Client: What surface of the target does this nanobody cover? The target is a DUF433 domain-containing protein from Pseudomonadota, and these are the sequences.

Target: MMSSAIRVQPVPFGVVPCFAGTQVPVKSMFDYLEAGETLDEYLEQYPSVTHTLAIKVLEDSRKSLLTN

Starting nanobody: DVQLVESGGGLVQAGGSLRVSCAASGRTRILKTTGWFRQAPGKEREFVAAIDLDDGSTYYADSVKGRFTISRDSAKNTVYLQMNSLKPEDTAVYYCAADLIPAAYGGPNQDLYPYWGQGTQVTVSS

This is the structural model for those sequences.
């Protein structure tokens, strides 16, 4: 189930889910957080990804886990 | 945070070879891709090569395929660009860059790289 904050985008070697309005794959945020780093530091490195988009992706991921 | 330092640039005759290096320091564990870009006088910066630091896969611009090889030494946090069969049109400042995105997804896209070195000059004489 795809969040409204996500758009599938063409990339050099396929199509991947990106933050809406950007070419930044959502996977990079999850990888960064899973490495034990903070969301605020991630967003400083990718300014096109707004705090609102990042939180929406996180919320929609949580909702996807809980709707079954 | 993350610092990138290029080295190994210089003057070389056409047909020659040169290896440039990119040493990463700081919070290097967050990095997913190291890429090489270059900018010739009067031209826009262009993609040269990228390597995925997780799986080792490599990606090249068509203009350098078969002549350039990107590689890494993960024990030294260093990525190399071996440039063979150099041509005068390879003359440029070569920039090392690193990002948090797998190389297959964003490797050629310079706008996705948050970290950049200061560049090293490569000059190929005819």
């Amino acid at each position: 189930m795809m969040s409204s904050a996500i758009r599938v985008q063409p990339v050099p070697f396929g199509v991947v889910p990106c933050f809406a309005g950007t070419q930044v794959p959502v996977k990079s945020m999850f990888d960064y957080l899973e490495a034990g780093e903070t969301l605020d530091e991630y967003l400083e490195q990718y300014p096109s990804v707004t705090h609102t988009l990042a939180i929406k992706v996180l919320e929609d991921s949580r909702k996807s886990l809980l709707t079954n | 945070d993350v610092q990138l330092v290029e080295s190994g640039g210089g003057l070389v005759q056409a047909g020659g070879s040169l290896r440039v290096s990119c040493a990463a320091s700081g919070r290097t564990r967050i990095l997913k891709t190291t890429g090489w870009f270059r900018q010739a006088p009067g031209k826009e910066r262009e993609f040269v090569a990228a390597i995925d630091l997780d799986d080792g896969s490599t990606y090249y611009a068509d203009s350098v395929k078969g002549r350039f090889t990107i590689s890494r030494d993960s024990a030294k946090n260093t990525v190399y660009l071996q440039m063979n069969s150099l041509k005068p049109e390879d003359t440029a400042v070569y920039y090392c860059a690193a990002d948090l995105i797998p190389a297959a997804y964003g490797g050629p896209n310079q706008d996705l790289y948050p970290y950049w070195g200061q560049g090293t000059q490569v000059t190929v004489s005819s």

Consultant: It covers a hydrophobic stretch from V11 to V16, the loop from Q23 to P25, and a largely helical face from D31 to Y46. The binder's CDR1 meets the target's acidic D31, E37 and E41, while CDR3 spreads from F13 across P25 to Q45 and Y46. Numbering is sequential along each chain, with no antibody scheme. All structures and outcomes here are predictions from computer models, and none is measured.

Client: With the starting design as the baseline, what does R29Y/L112R do in the first trial?

Consultant: It scores below the baseline. In CDR1, the binder's R29 forms a salt bridge with the target's E37 and a hydrogen bond to the backbone of A35, while L112 in CDR3 rests on the target's V24. Tyrosine gives up the charge, and arginine brings one to a hydrophobic contact. Either could hurt, but the variant has no reliable pose to inspect.

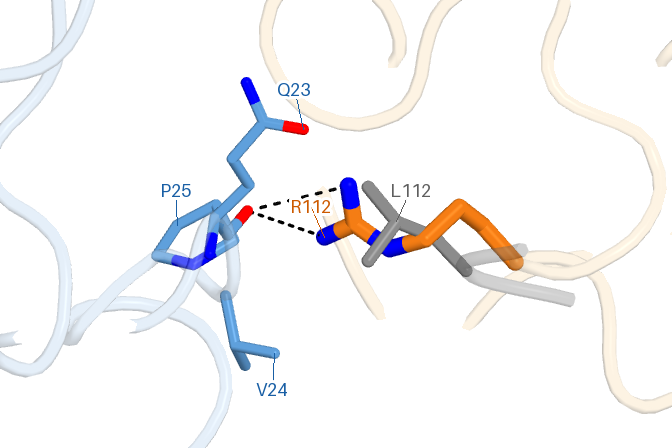
L112R near the target's Q23, V24 and P25, with the old side chain gray, the new one orange and target residues blue. The close-ups each come from a single predicted structure, whose polar contacts are dashed; the discussion ignores those that don't recur across predictions.

Client: What about R29S/I30R, both in CDR1?

Consultant: That is a poorer predicted binder. The binder's I30 lies against the target's Y32 and E37. Moving the arginine along by one position keeps the loop's net charge, but may sacrifice both the reach of R29 and the packing of I30. The model cannot place this variant confidently, so that remains an inference.

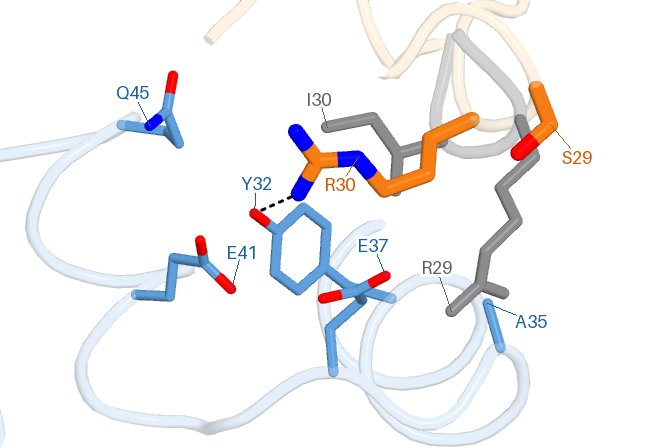
R29S and I30R with the target's Y32, A35, E37, E41 and Q45.

Client: And I30M/D99Y?

Consultant: The pair is expected to reduce affinity. Methionine is hydrophobic but more flexible than the isoleucine on the target's Y32. The binder's D99, in CDR3, only grazes the target's Y46, and a tyrosine there needs much more room. With the binding mode uncertain, the contacts cannot settle the cause.

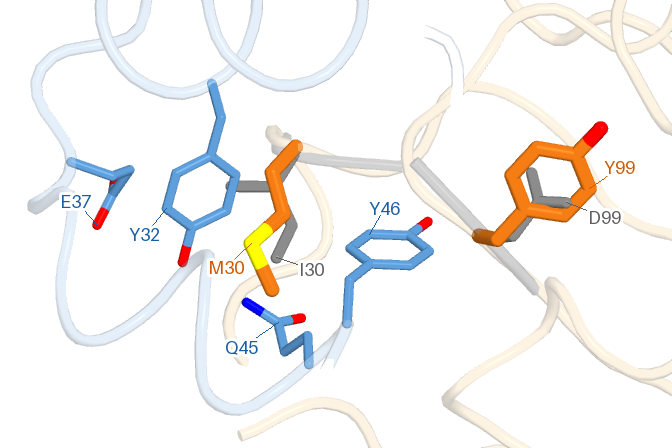
I30M and D99Y, laid onto the baseline pose, with the target's Y32, E37, Q45 and Y46.

Client: How does R29M/L100P fare?

Consultant: It is expected to be a weaker binder. The binder's L100 nestles among the target's Y32, Y42, Q45 and Y46, and its backbone hydrogen-bonds to Y46. Proline shortens that side chain and constrains the backbone, while methionine at 29 cannot form a salt bridge. Both are plausible costs, though no dependable pose emerges.

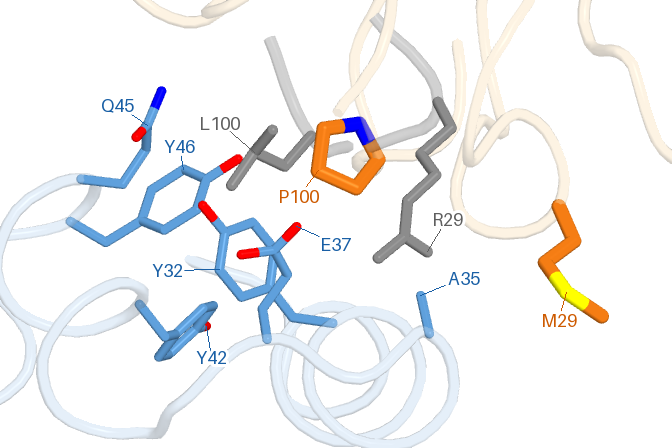
R29M and L100P with the target's Y32, A35, E37, Y42, Q45 and Y46.

Client: What happens with Y105E/Y115H in CDR3?

Consultant: It scores far above the baseline and replaces it. The binder's E105 lies on the target's V11, V16 and P25 as the tyrosine does, presumably using the nonpolar stem of its side chain. H115 keeps the packing and hydrogen bond with the target's Q45. Some contacts elsewhere even disappear, including the hydrogen bond from the binder's N109 to Q23. The contacts do not explain so large a gain, and neither substitution can take the credit alone.

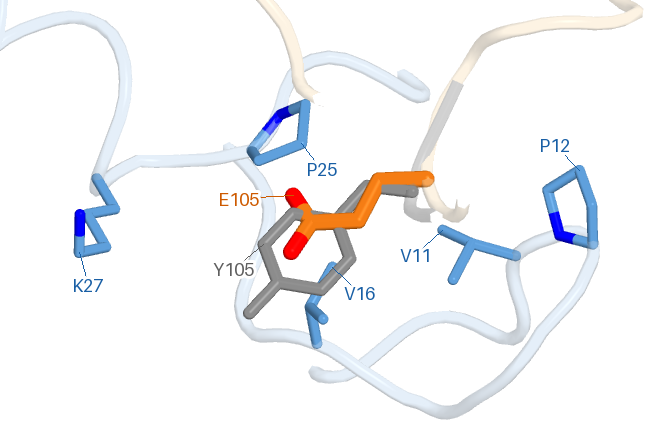
Y105E with the target's V11, P12, V16, P25 and K27.

Client: On that new baseline, what does R27F/P114Y give?

Consultant: A much poorer predicted binder. The binder's R27 forms salt bridges with the target's E37 and E41, an acidic patch that offers phenylalanine little. P114 fits against the target's Q45 and Y46, where tyrosine would add bulk and loosen the backbone. The variant's own contacts are too uncertain to read.

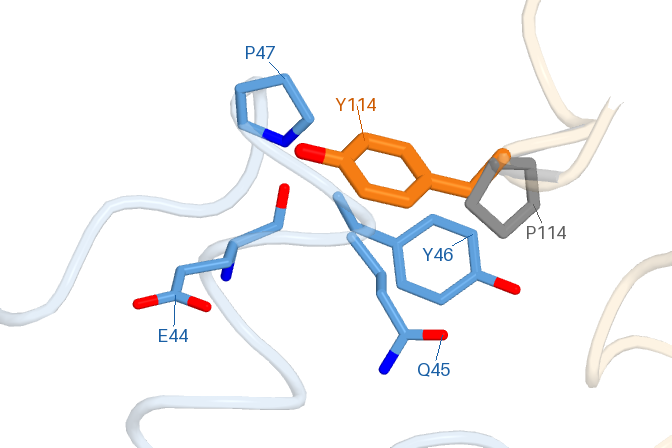
P114Y, laid onto the baseline pose, with the target's E44, Q45, Y46 and P47.

Client: How about I101L/P108L?

Consultant: These are expected to hurt a great deal. The binder's I101 touches the target's P25 and Y46, and P108 sits against P12. Both positions stay hydrophobic, so branching or loop stiffness may matter, although there is no trustworthy pose to confirm it.

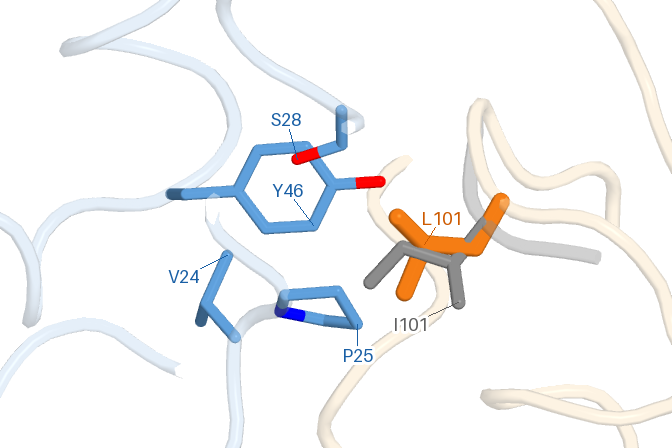
I101L with the target's V24, P25, S28 and Y46.

Client: What is the prediction for R27N/D99A?

Consultant: It is expected to be a stronger binder, and it becomes the baseline. N27 trades the salt bridges for a hydrogen bond to the target's E37. The binder's D99, which hydrogen-bonds to the target's Y46 in the outgoing baseline, becomes an alanine that hardly reaches it. Meanwhile the backbone of the binder's L112 gains a hydrogen bond to Y46, L100 regains Q45, and N109 regains Q23. Removing the aspartate may let CDR3 settle better, but the two substitutions are not tested apart.

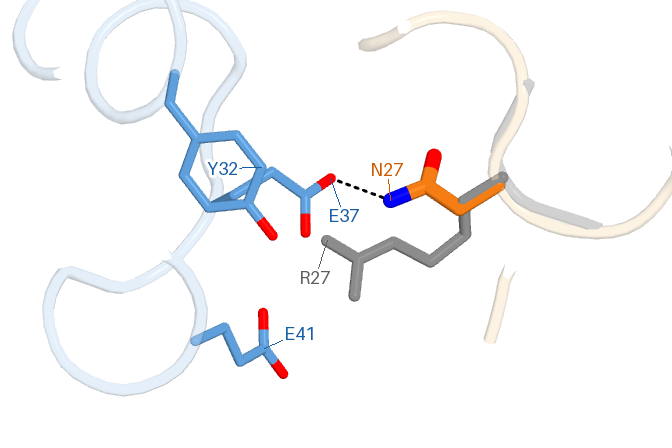
R27N with the target's Y32, E37 and E41.

Client: What follows from P108H/L112V?

Consultant: The design falls far below the baseline. Histidine replaces the rigid ring lying on the target's P12. Valine shortens the side chain that reaches the target's V24 and could disturb the backbone bond to Y46. These are suggestions only, since the model finds no convincing arrangement.

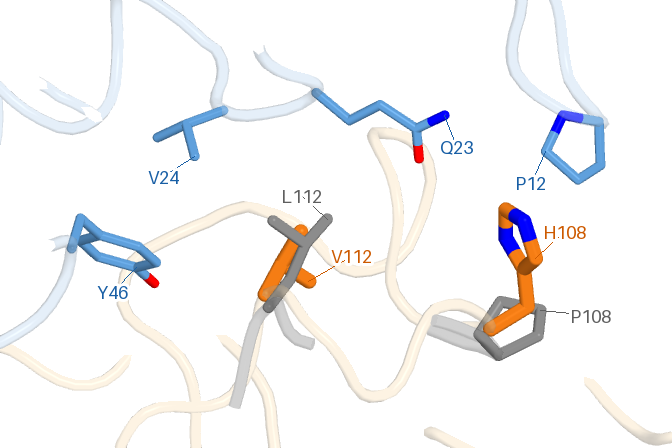
P108H and L112V with the target's P12, Q23, V24 and Y46.

Client: And K32L/L100P?

Consultant: Predicted affinity drops sharply. The binder's K32 lies along the target's D31 and forms a salt bridge that leucine cannot make. Proline again displaces L100 from its cluster of target tyrosines. Both variants with L100P lack a credible pose, which casts suspicion on it without isolating it.

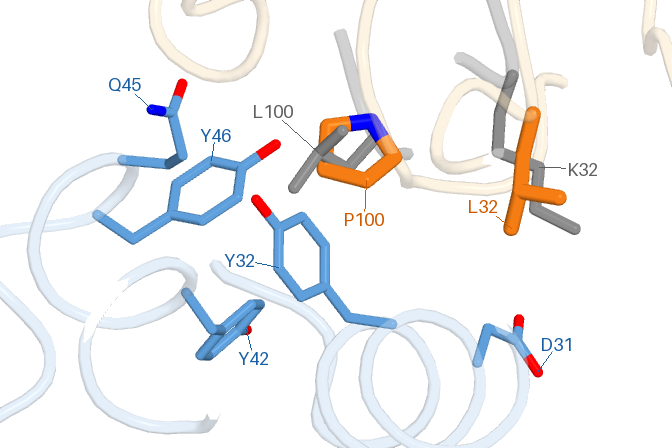
K32L and L100P with the target's D31, Y32, Y42, Q45 and Y46.

Client: What does P108I/P114N do?

Consultant: It is expected to be a far weaker binder. CDR3 loses the prolines that meet the target's P12 on one side and Q45 and Y46 on the other. A floppier loop would pay more to adopt its bound shape, though the complex is modelled too uncertainly to show this.

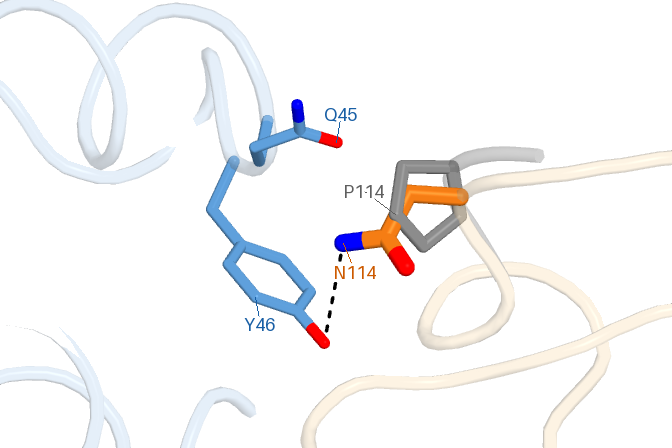
P114N with the target's Q45 and Y46.

Client: How does N27R/E105P compare?

Consultant: It scores well below the baseline. The restored R27 forms a salt bridge with the target's E37. However, P105 touches P25 instead of the V11 and V16 that E105 covers, and the binder's A104 stops packing on the target's F13. New contacts, such as the binder's P108 on F13, suggest a shifted loop. Leaving the valines uncovered may be the larger cost.

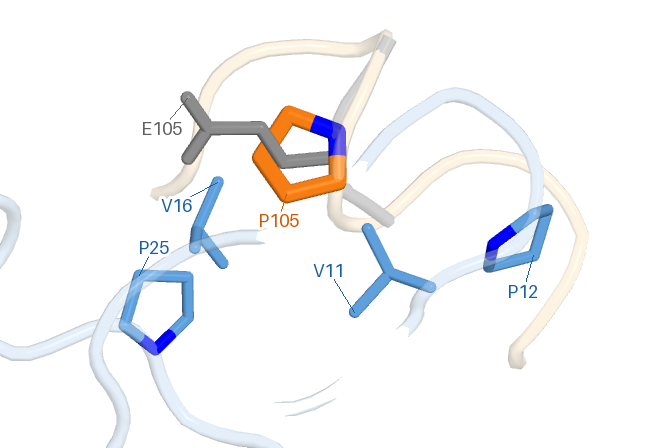
E105P with the target's V11, P12, V16 and P25.

Client: What about L100I/A104P?

Consultant: This pair is expected to hurt. I100 still touches the target's Y32, Y42 and Y46, but loses Q45 and the backbone hydrogen bond to Y46. P104 keeps the alanine's packing and backbone-to-backbone hydrogen bond with the target's F13. The contact losses point to position 100, where branching close to the backbone may fit less well.

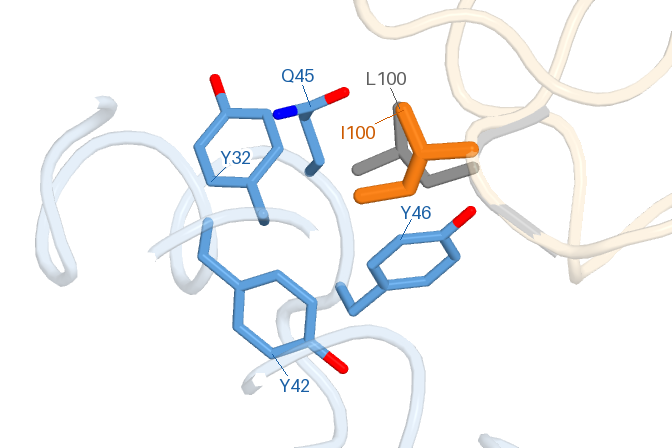
L100I with the target's Y32, Y42, Q45 and Y46.

Client: And A104P/G106I?

Consultant: That combination is expected to enhance affinity, so it is the new baseline. P104 again preserves both interactions with the target's F13, and I106, like the glycine, only brushes P12. The binder's L112 shifts from the target's V24 to Q23. With so little change in contacts, a stiffer CDR3 is one possible explanation. The result also adds to the suspicion that L100I is the liability in the previous trial.

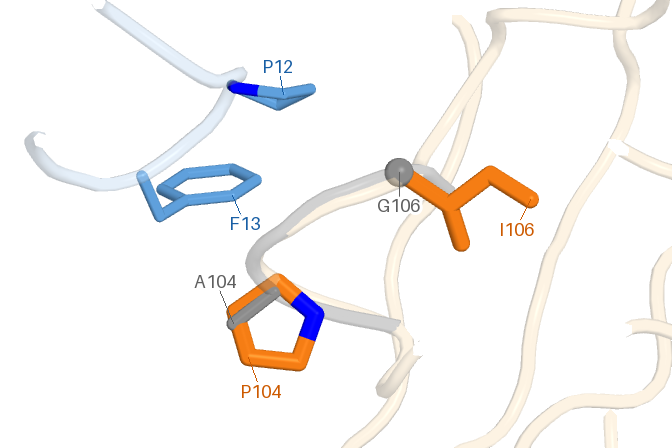
A104P and G106I with the target's P12 and F13.

Client: What comes of N27D/E105F?

Consultant: It is a poorer predicted binder. D27 puts a negative charge close to the target's E37, where asparagine offers a hydrogen bond. F105 covers the target's V11 and V16 and adds P25, and the backbone of the binder's L100 gains a hydrogen bond to S28. Charge repulsion may outweigh those additions, or position 105 may simply favor glutamate over an aromatic ring.

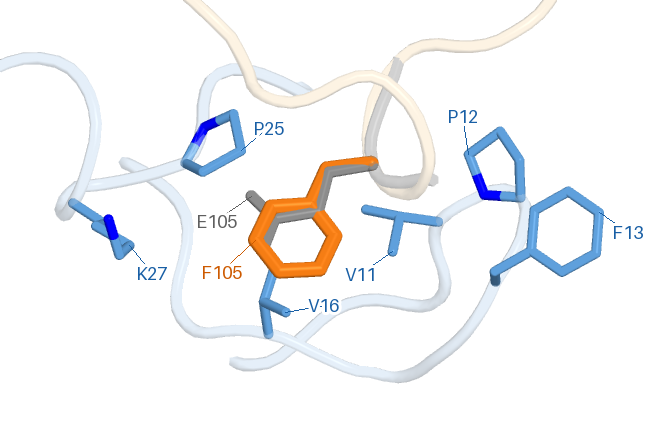
E105F with the target's V11, P12, F13, V16, P25 and K27.

Client: How does G107A/P114V do?

Consultant: It scores below the baseline. A107 stays marginal to the target's P12, and V114 still meets Q45 and Y46. Elsewhere, the binder's H115 stops packing on Q45 and its K32 loses the salt bridge to D31. Replacing either glycine or proline changes backbone preferences, which could nudge the whole interface.

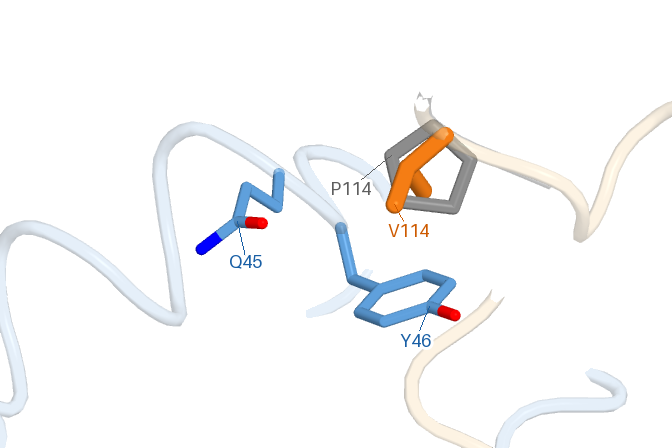
P114V with the target's Q45 and Y46.

Client: What about R29Y/I101V?

Consultant: It is expected to reduce affinity. Y29 stays against the target's A35 and hydrogen-bonds to E37, but gives up the salt bridge and the bond to the A35 backbone. The shorter V101 keeps the target's P25 and no longer reaches Y46. The binder's I30 also loses E37, while L112 regains V24. Both substitutions thin the interface, so either may contribute.

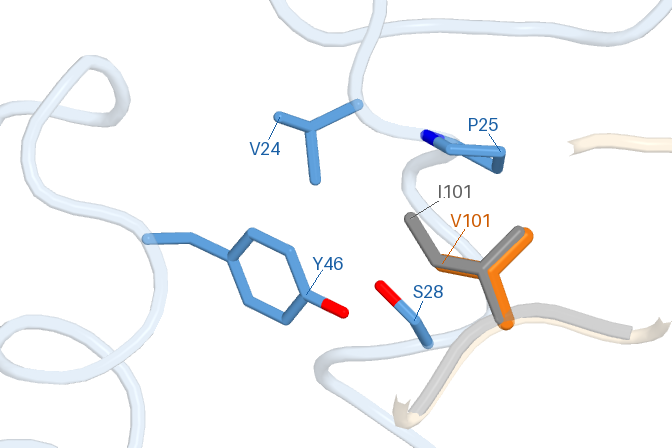
I101V with the target's V24, P25, S28 and Y46.

Client: Which design is best overall?

Consultant: The one carrying R27N/D99A/A104P/Y105E/G106I/Y115H. It scores far above the starting nanobody, and its interface is predicted with confidence.

Final nanobody: DVQLVESGGGLVQAGGSLRVSCAASGNTRILKTTGWFRQAPGKEREFVAAIDLDDGSTYYADSVKGRFTISRDSAKNTVYLQMNSLKPEDTAVYYCAAALIPAPEIGPNQDLYPHWGQGTQVTVSS

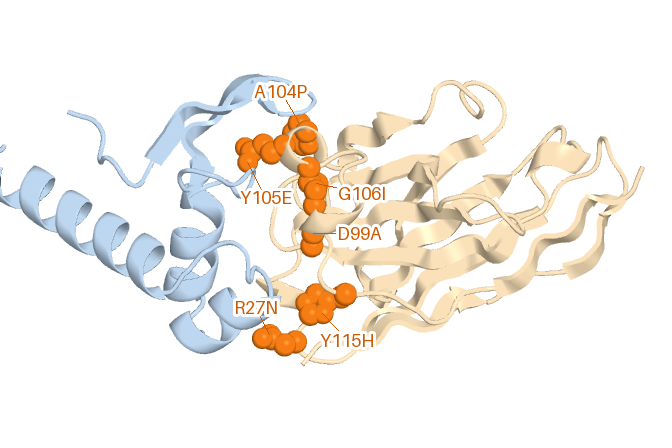
The whole final complex, with the target pale blue, the binder pale orange and side chains that differ from the start as orange spheres.

Client: So what does this target want from a binder?

Consultant: The predictions favor a hydrophobic center, with the binder's L100 among the target's Y32, Y42 and Y46, I101 spanning P25 and Y46, and I30 on Y32. Along the target's acidic edge, they favor positive charges at binder positions 29 and 32, facing E37 and D31, with a neutral hydrogen-bond donor sufficient at 27.

In the rest of CDR3, they favor prolines at 104, 108 and 114 against the target's F13, P12 and Y46, glutamate at 105 over V11 and V16, leucine at 112, and histidine at 115 beside Q45. Alanine at 99 and isoleucine at 106 come along with little direct contact.

Because every trial pairs substitutions, the preferences at single positions remain inferences. With that caveat, the predictions argue against a negative charge beside the target's E37, removing the binder's R29, proline at 100 or 105, reshaping L100 or I101 even conservatively, and giving up P108 or P114.